# Nanobody CDR mutations against an excisionase-family DNA-binding domain

The target is a DNA-binding domain-containing protein of the excisionase family from *Sulfitobacter delicatus*.

Target sequence: MLSATEAADLLEITQQALDERRRAALILGVRVGEKWRYPALQFRNGRPLPRLDEVLAAHHGVNGWVILDSIMAKDTALGDRSILMLLEEEDDELLDRVIRELEDQFAP

Starting nanobody, numbered sequentially along the chain: QVQLQESGGGLVQAGGSLRLSCAASGNISSITLMGWYRQAPGKEREFVAGINRRNTIYADSVKGRFTISRDNAKNTVYLQMNSLKPEDTAVYYCAAYSRRVNQFYWGQGTQVTVSS

In silico complex, binder last:
Amino acid sequence: MLSATEAADLLEITQQALDERRRAALILGVRVGEKWRYPALQFRNGRPLPRLDEVLAAHHGVNGWVILDSIMAKDTALGDRSILMLLEEEDDELLDRVIRELEDQFAP
Amino acid sequence: QVQLQESGGGLVQAGGSLRLSCAASGNISSITLMGWYRQAPGKEREFVAGINRRNTIYADSVKGRFTISRDNAKNTVYLQMNSLKPEDTAVYYCAAYSRRVNQFYWGQGTQVTVSS
Repeated sequence: MLSATEAADLLEITQQALDERRRAALILGVRVGEKWRYPALQFRNGRPLPRLDEVLAAHHGVNGWVILDSIMAKDTALGDRSILMLLEEEDDELLDRVIRELEDQFAP
Repeated sequence: QVQLQESGGGLVQAGGSLRLSCAASGNISSITLMGWYRQAPGKEREFVAGINRRNTIYADSVKGRFTISRDNAKNTVYLQMNSLKPEDTAVYYCAAYSRRVNQFYWGQGTQVTVSS
């Protein structure tokens, strides 16, 4: 877990810009007490994983811990891979399917 | 690069409605999210609502009162604001996020004033 300062430094942006991106579901933050923490696993080479924003938006703003559990859970239908692994592998066909399933699961 | 043209702000009484529009032009192929932020005097800019290809995202303070929508043919997003409250008073900024450059583009802002 990265602090807000550490995540902003990694992305080379201000903490205000970090907050703006978290609120728009462009990056994942989790609440720890009164502070925001940022799972480092979502970043590669100083940037969010490709298509992470589509995955996050499909959860429709539910609690960040729920989203973290959702993307880390391994699924036999995905060959015992997690959504996080699909993002890392850039498996676009499975990602398209998973995103549609998430939209259905988390529909408001 | 990307130009955002806002319209629809103004003065309205509490309980009233306004509709904001934001038309995007230029090199818009890499834009993955469009939406609205707002900034009240003395406060930090806060997220209001956003829309990507099919999904919408709302700040808790506006859920049920505001609706974001998009006309893909016009590359325009709309923010329908109903049941307005004095605390909704702010400058509303249209925002577009480009995944390719990992950056926001911002409009110039439009003032929304809700009187009691």

No measured affinities support anything below; the structures and the rankings alike are computed predictions.

## CDR2 and CDR3 at the helices and loops

Round 1 tests a single CDR2 mutation, I57T. It ranks far lower than the parent, here the starting nanobody, which stays in place. In the parent, I57 packs on target residues A25, in a loop, and A57, in a helix. With T57 the model gives no pose that can be trusted, so the new contacts are unknown. Threonine is more polar than isoleucine and may suit these two alanines less well, though so small a contact hardly accounts for so large a drop.

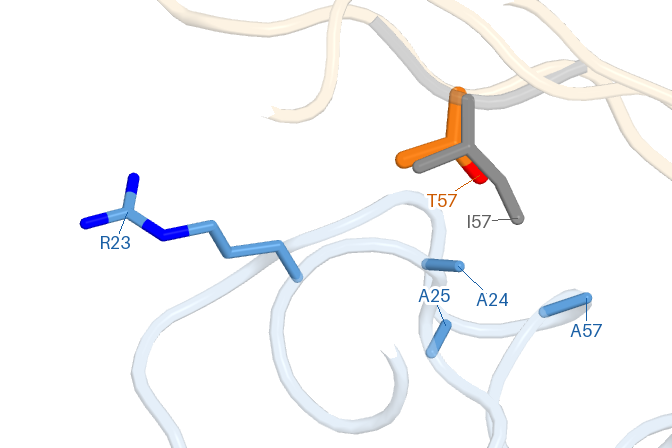
I57T in close-up, laid onto the earlier design's pose, with the old side chain gray, the new one orange and target residues R23, A24, A25 and A57 blue. Only one of the repeated predictions is pictured each time, with dashes for its possible hydrogen bonds; the discussion ignores those that don't recur across predictions.

Round 2 combines R54F in CDR2 with V101P and F104V in CDR3. The triple mutant underperforms the parent in silico by a wide margin and is dropped. Before the change, R54 forms a salt bridge with the target's helical E103, F104 packs on L26, and V101 has only slight contact with R47. No reliable pose exists afterward. Phenylalanine carries no charge to pair with E103, which probably hurts, but the three mutations cannot be separated here.

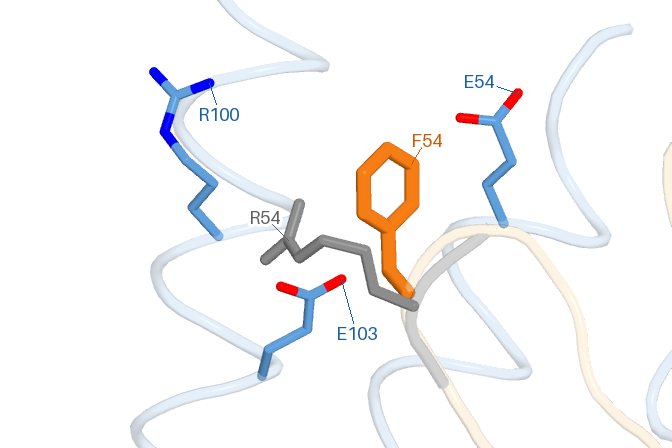
R54F laid onto the earlier design's pose, near target residues E54, R100 and E103.

Round 3 changes one CDR2 residue, N55E. The variant ranks far below the parent, which is kept. N55 has a busy position: it packs on A57 and E103 of the target and forms H-bonds to H60 and E103. The modelled pose of E55 is too uncertain to read. A likely problem is charge, since glutamate brings a negative side chain toward the negative E103, where asparagine is neutral.

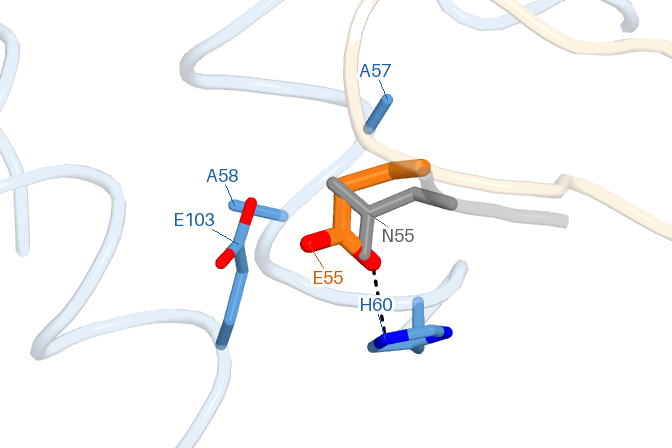
N55E in close-up, with target residues A57, A58, H60 and E103.

Round 4 swaps a neighboring CDR2 residue, R53Y. It outperforms the parent in silico, so Y53 is carried forward. The position itself explains little: R53 only grazes the target's E54, and Y53 has no steady contact at all. The visible gains are elsewhere. N52 now forms an H-bond to D53 and packs on A57, while the backbone of R99 forms an H-bond to R47. Why tyrosine should bring these about is not clear from the contacts.

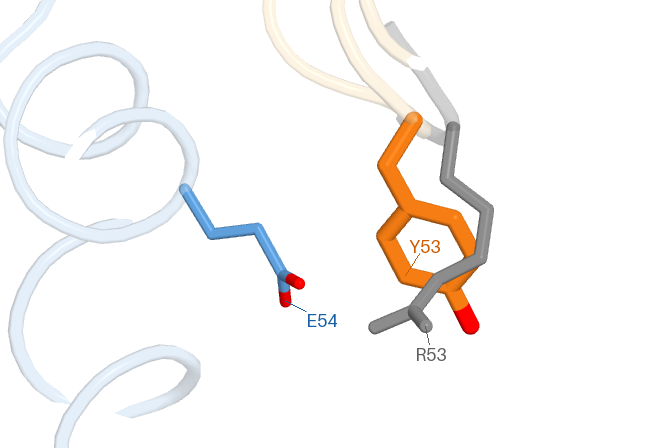
R53Y in close-up, with target residue E54.

Round 5 joins N55A and T56S in CDR2 with N102M in CDR3. Together they rank far lower, and the parent stands. N55 again contacts A57, H60 and E103, with H-bonds to the last two; T56 merely brushes H60; N102 forms H-bonds to the target's R21 through both backbone and side chain. The triple mutant has no dependable pose. Alanine and methionine lack the polar amide of asparagine, a plausible cost at both sites, but the blame cannot be divided.

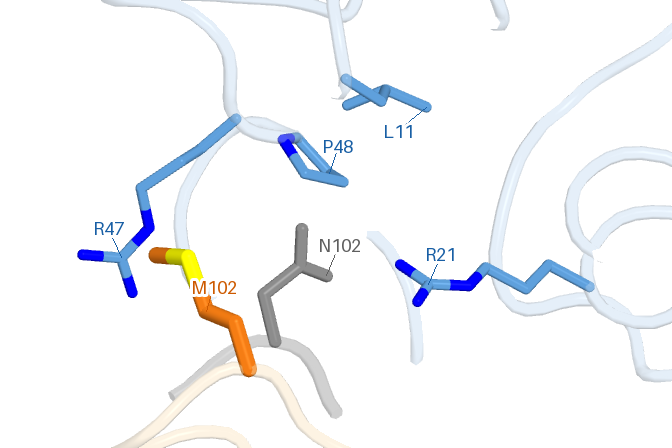
N102M laid onto the earlier design's pose, with target residues L11, R21, R47 and P48.

## CDR1 and the CDR3 loop

Round 6 makes a conservative CDR1 mutation, T32S. It ranks level with the parent, which is retained. T32 forms an H-bond to the target's D53, and S32 does the same. Nearby, Y97 gains packing on R21 while R99 loses its packing on R51. The simplest reading is that the hydroxyl group, shared by both side chains, does the useful work at this position.

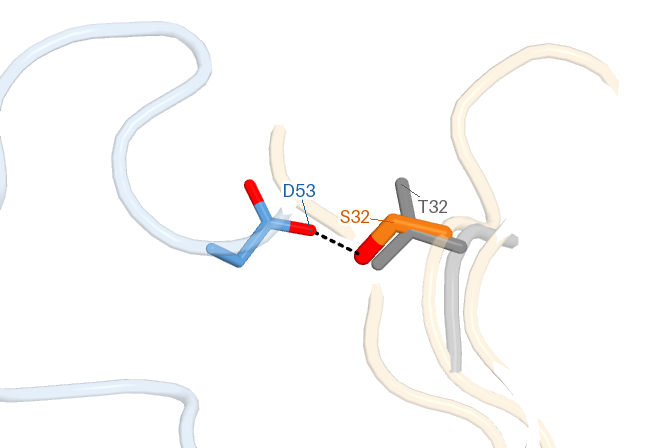
T32S in close-up, with target residue D53.

Round 7 alters the CDR3 residue V101 to leucine, V101L. This ranks higher than the parent, and L101 is carried forward. The contacts offer only a faint clue: V101 has no steady partner on the target, and the somewhat larger L101 makes just a marginal contact with R47. The added bulk might help a little, but most of the improvement remains unexplained.

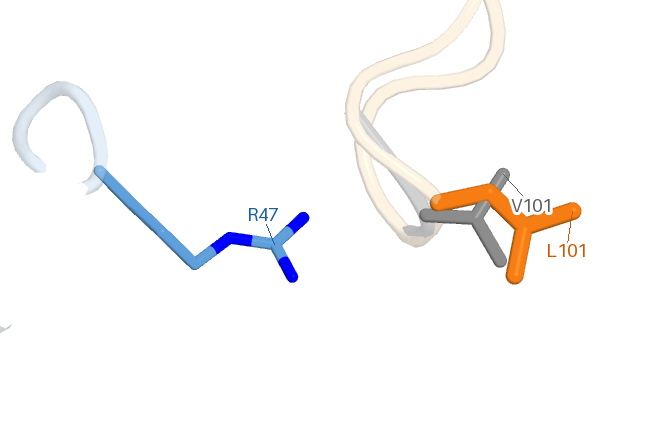
V101L in close-up, with target residue R47.

Round 8 brings together N55H in CDR2 and R99G/L101E in CDR3. The variant underperforms the parent in silico and is set aside. Its pose shifts, so many contacts change at once. H55 leaves A57, H60 and E103, and instead packs on A24 and forms an H-bond to the backbone of R23. G99 keeps only a backbone H-bond to D53, where R99 had salt bridges with D53 and E54; E101 touches nothing steadily. T32 and L33 pick up new packing, but framework residues Y37 and R45 lose E20. Removing the positive charge at 99 is a probable cost, though not an isolated one.

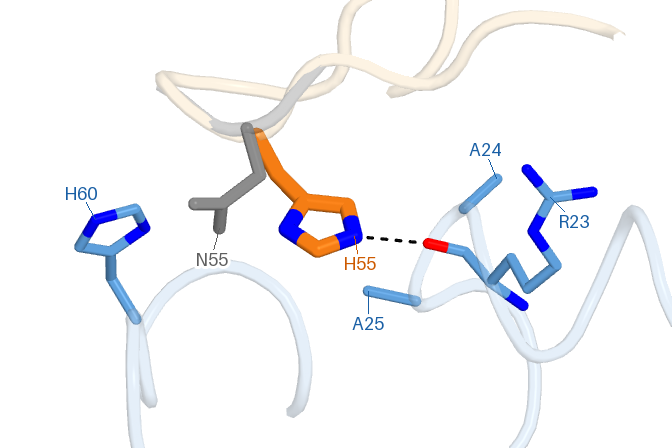
N55H with the old binder laid onto the new pose, near target residues R23, A24, A25 and H60.

Round 9 tries T32S in CDR1, Y53R in CDR2 and N102V in CDR3. As a set they rank far lower, leaving the parent unchanged. S32 now only grazes D53. R53 forms a salt bridge with E54 but lies close to R51, another positive charge. V102 packs on R47 and no longer forms either H-bond to R21, and N52 loses its contacts with D53 and A57. Because T32S alone is neutral in round 6, suspicion falls more on the other two; valine's inability to replace asparagine's side-chain H-bond is one candidate.

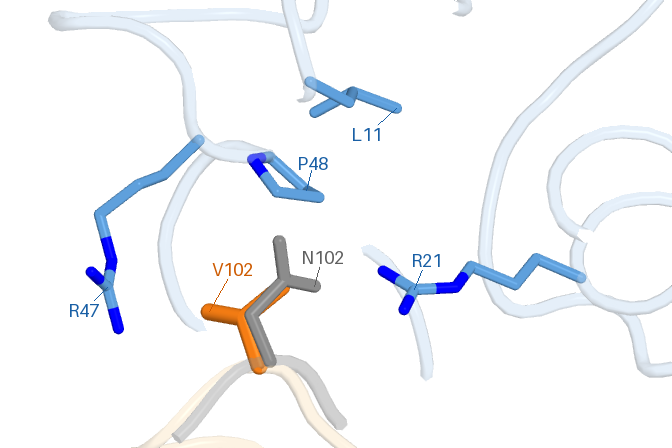
N102V in close-up, with target residues L11, R21, R47 and P48.

## CDR1 and CDR2 side by side

Round 10 pairs L33W in CDR1 with Y53R/N55S in CDR2. The combination outperforms the parent in silico, and all three mutations are carried forward, returning position 53 to its original arginine. L33 packs on L26 alone; W33 packs on both A24 and L26. S55 keeps A57 and the H-bond to E103 but gives up H60, and R53 again lies near R51. R99 gains contacts with P48, while T32 and N52 lose their H-bonds to D53. The larger aromatic surface of tryptophan may contribute, but nothing here isolates it.

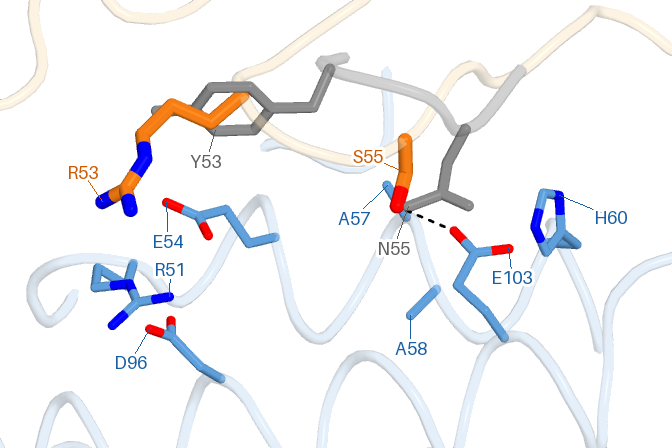
N55S and Y53R in close-up, with target residues R51, E54, A57, A58, H60, D96 and E103.

Round 11 returns to CDR2 with I57T, now in the newer parent. It ranks about the same, so I57 stays. Both side chains make only light contact with A24, A25 and A57; isoleucine also brushes G61. With so little contact to lose, a swap to threonine would be expected to matter little. The effect of this mutation therefore depends on the design around it, as round 1 shows.

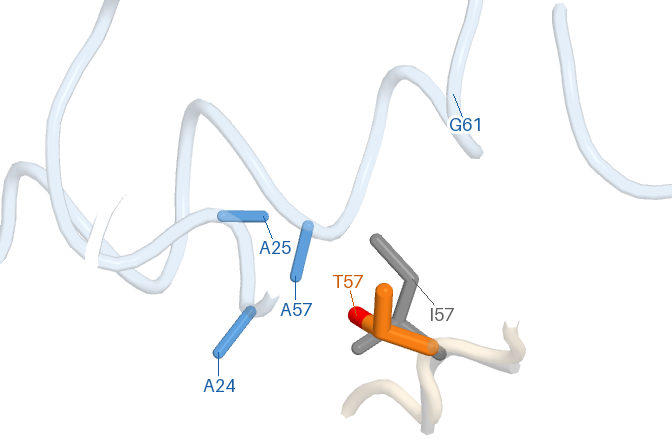
I57T in close-up, with target residues A24, A25, A57 and G61.

Round 12 makes the CDR2 mutation N52V alone. It ranks lower than the parent and is not kept. V52 itself loses nothing obvious: N52 packs on E54, and V52 packs on E54 and A57. T32 regains an H-bond to D53, and W33 gains one to the backbone of A24. Against this, S55 loses its H-bond to E103, and R99 loses its contacts with P48. The cost may therefore lie in these neighbors more than at position 52.

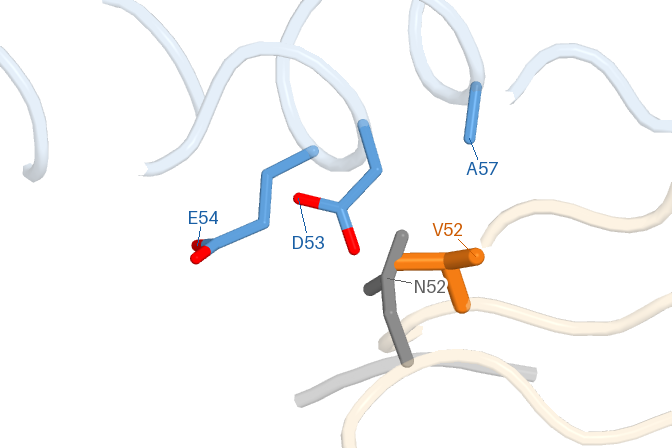
N52V in close-up, with target residues D53, E54 and A57.

Round 13 combines T32H in CDR1 with N52V/S55N in CDR2. This set ranks higher than the parent, and all three are carried forward, which restores the original N55. H32 has no steady contact, just as T32 had none in this parent. V52 packs on E54. N55 recovers packing on A57, H60 and E103, along with H-bonds to H60 and E103. R45 trades its salt bridge with E20 for a backbone H-bond to Q16, and R99 loses P48. Since N52V ranks lower alone, a partner probably offsets it; N55, with its extra polar contacts, is the likelier one.

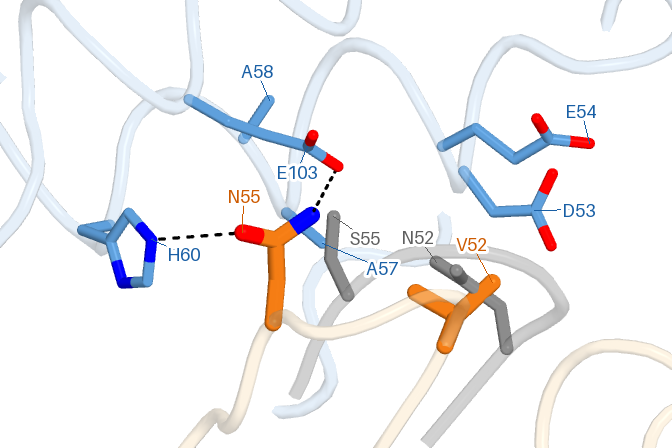
S55N and N52V in close-up, with target residues D53, E54, A57, A58, H60 and E103.

## The CDR3 center and the CDR2 edge

Round 14 applies W33L in CDR1, R54E in CDR2 and N102V in CDR3. The triple mutant ranks far below the parent, which remains. At stake are W33's contacts with A24 and L26, R54's salt bridges with E103 and D104, and N102's H-bonds to R21. The mutant's pose is too uncertain to show what replaces them. R54E sets a negative charge where the target is already negative, so repulsion is a reasonable suspicion, but the three changes arrive together.

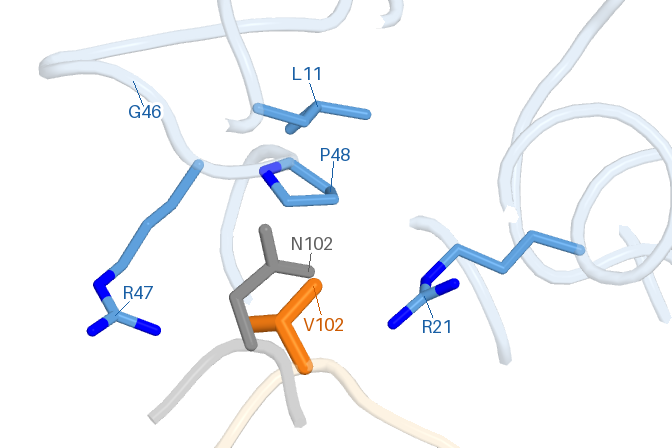
N102V in close-up, with target residues L11, R21, G46, R47 and P48.

Round 15 changes T56I at the edge of CDR2. It underperforms the parent in silico and is rejected. Neither T56 nor I56 does more than brush H60. The losses appear nearby: N55 no longer packs on or forms an H-bond to H60, and the backbone of R45 loses Q16. The bulkier, nonpolar isoleucine may disturb its neighbor N55, though its own contacts do not show how.

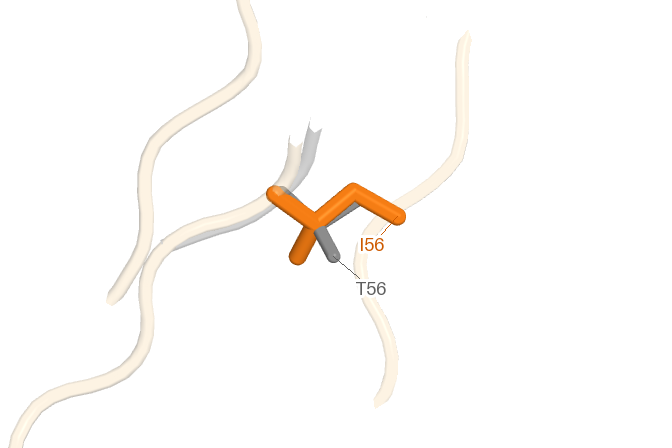
T56I in close-up, with no target residue close enough to be drawn.

Round 16 reverses a charge in CDR3 with R99E. The variant ranks lower, and the parent is kept. R99 forms salt bridges with D53 and E54 and packs on R51. E99 instead packs on P50 and forms an H-bond to the backbone of R51, but it sits close to D53 with the same charge. H32 gains contacts with E54, which do not make up the difference. Exchanging attraction for repulsion beside D53 is the likely reason.

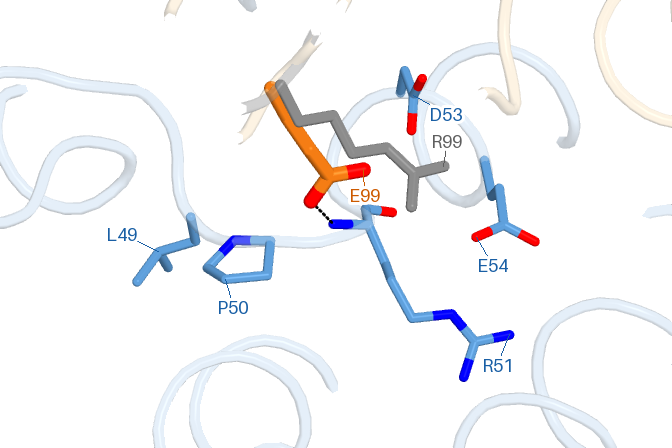
R99E in close-up, with target residues L49, P50, R51, D53 and E54.

## The assembled interface

The best design is the parent that emerges from round 13. It differs from the start by T32H/L33W/N52V/V101L and ranks far higher in silico, with a confidently predicted interface.

Final nanobody: QVQLQESGGGLVQAGGSLRLSCAASGNISSIHWMGWYRQAPGKEREFVAGIVRRNTIYADSVKGRFTISRDNAKNTVYLQMNSLKPEDTAVYYCAAYSRRLNQFYWGQGTQVTVSS

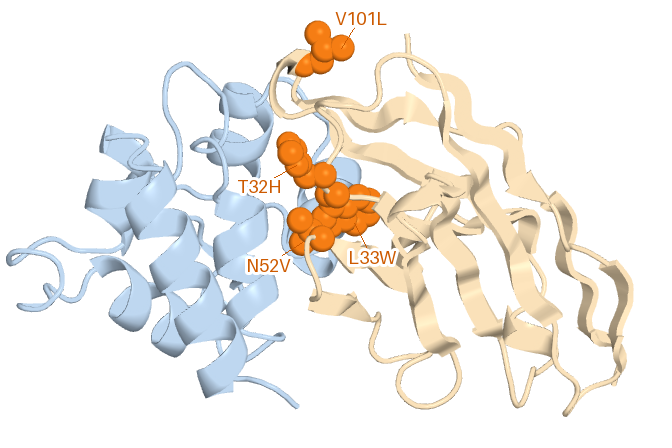
The whole final complex, with the target pale blue, the binder pale orange and the side chains that differ from the start shown as orange spheres.

## What this target wants from a binder

The predictions favor positive charge opposite the target's acidic residues. R99 serves D53 and E54, and R54 serves E103 and D104. R99E ranks lower by itself; R99G, R54F and R54E also fail to improve the ranking, though only in combinations.

At position 55 the predictions favor a neutral, polar side chain that can reach E103, and asparagine also reaches H60. Glutamate there is clearly disfavored. Serine appears in one improved combination, while alanine and histidine appear in weaker ones. N102 looks worth keeping for its H-bonds to R21: methionine and valine occur only in sets that rank far lower, never alone.

Against A24 and L26, a large aromatic residue at position 33 is favored, with the caution that tryptophan is never tested singly. Position 101 accepts leucine, with little contact to explain why. Position 32 tolerates serine, and histidine is accepted in company.

Some sites depend on context. I57T is very costly in one parent and neutral in another, N52V helps only alongside other mutations, and position 53 has both arginine and tyrosine in improved designs. T56I is best avoided. Framework contacts from Y37, E44, R45 and F47 complete the model, but no round mutates them, so their importance remains open.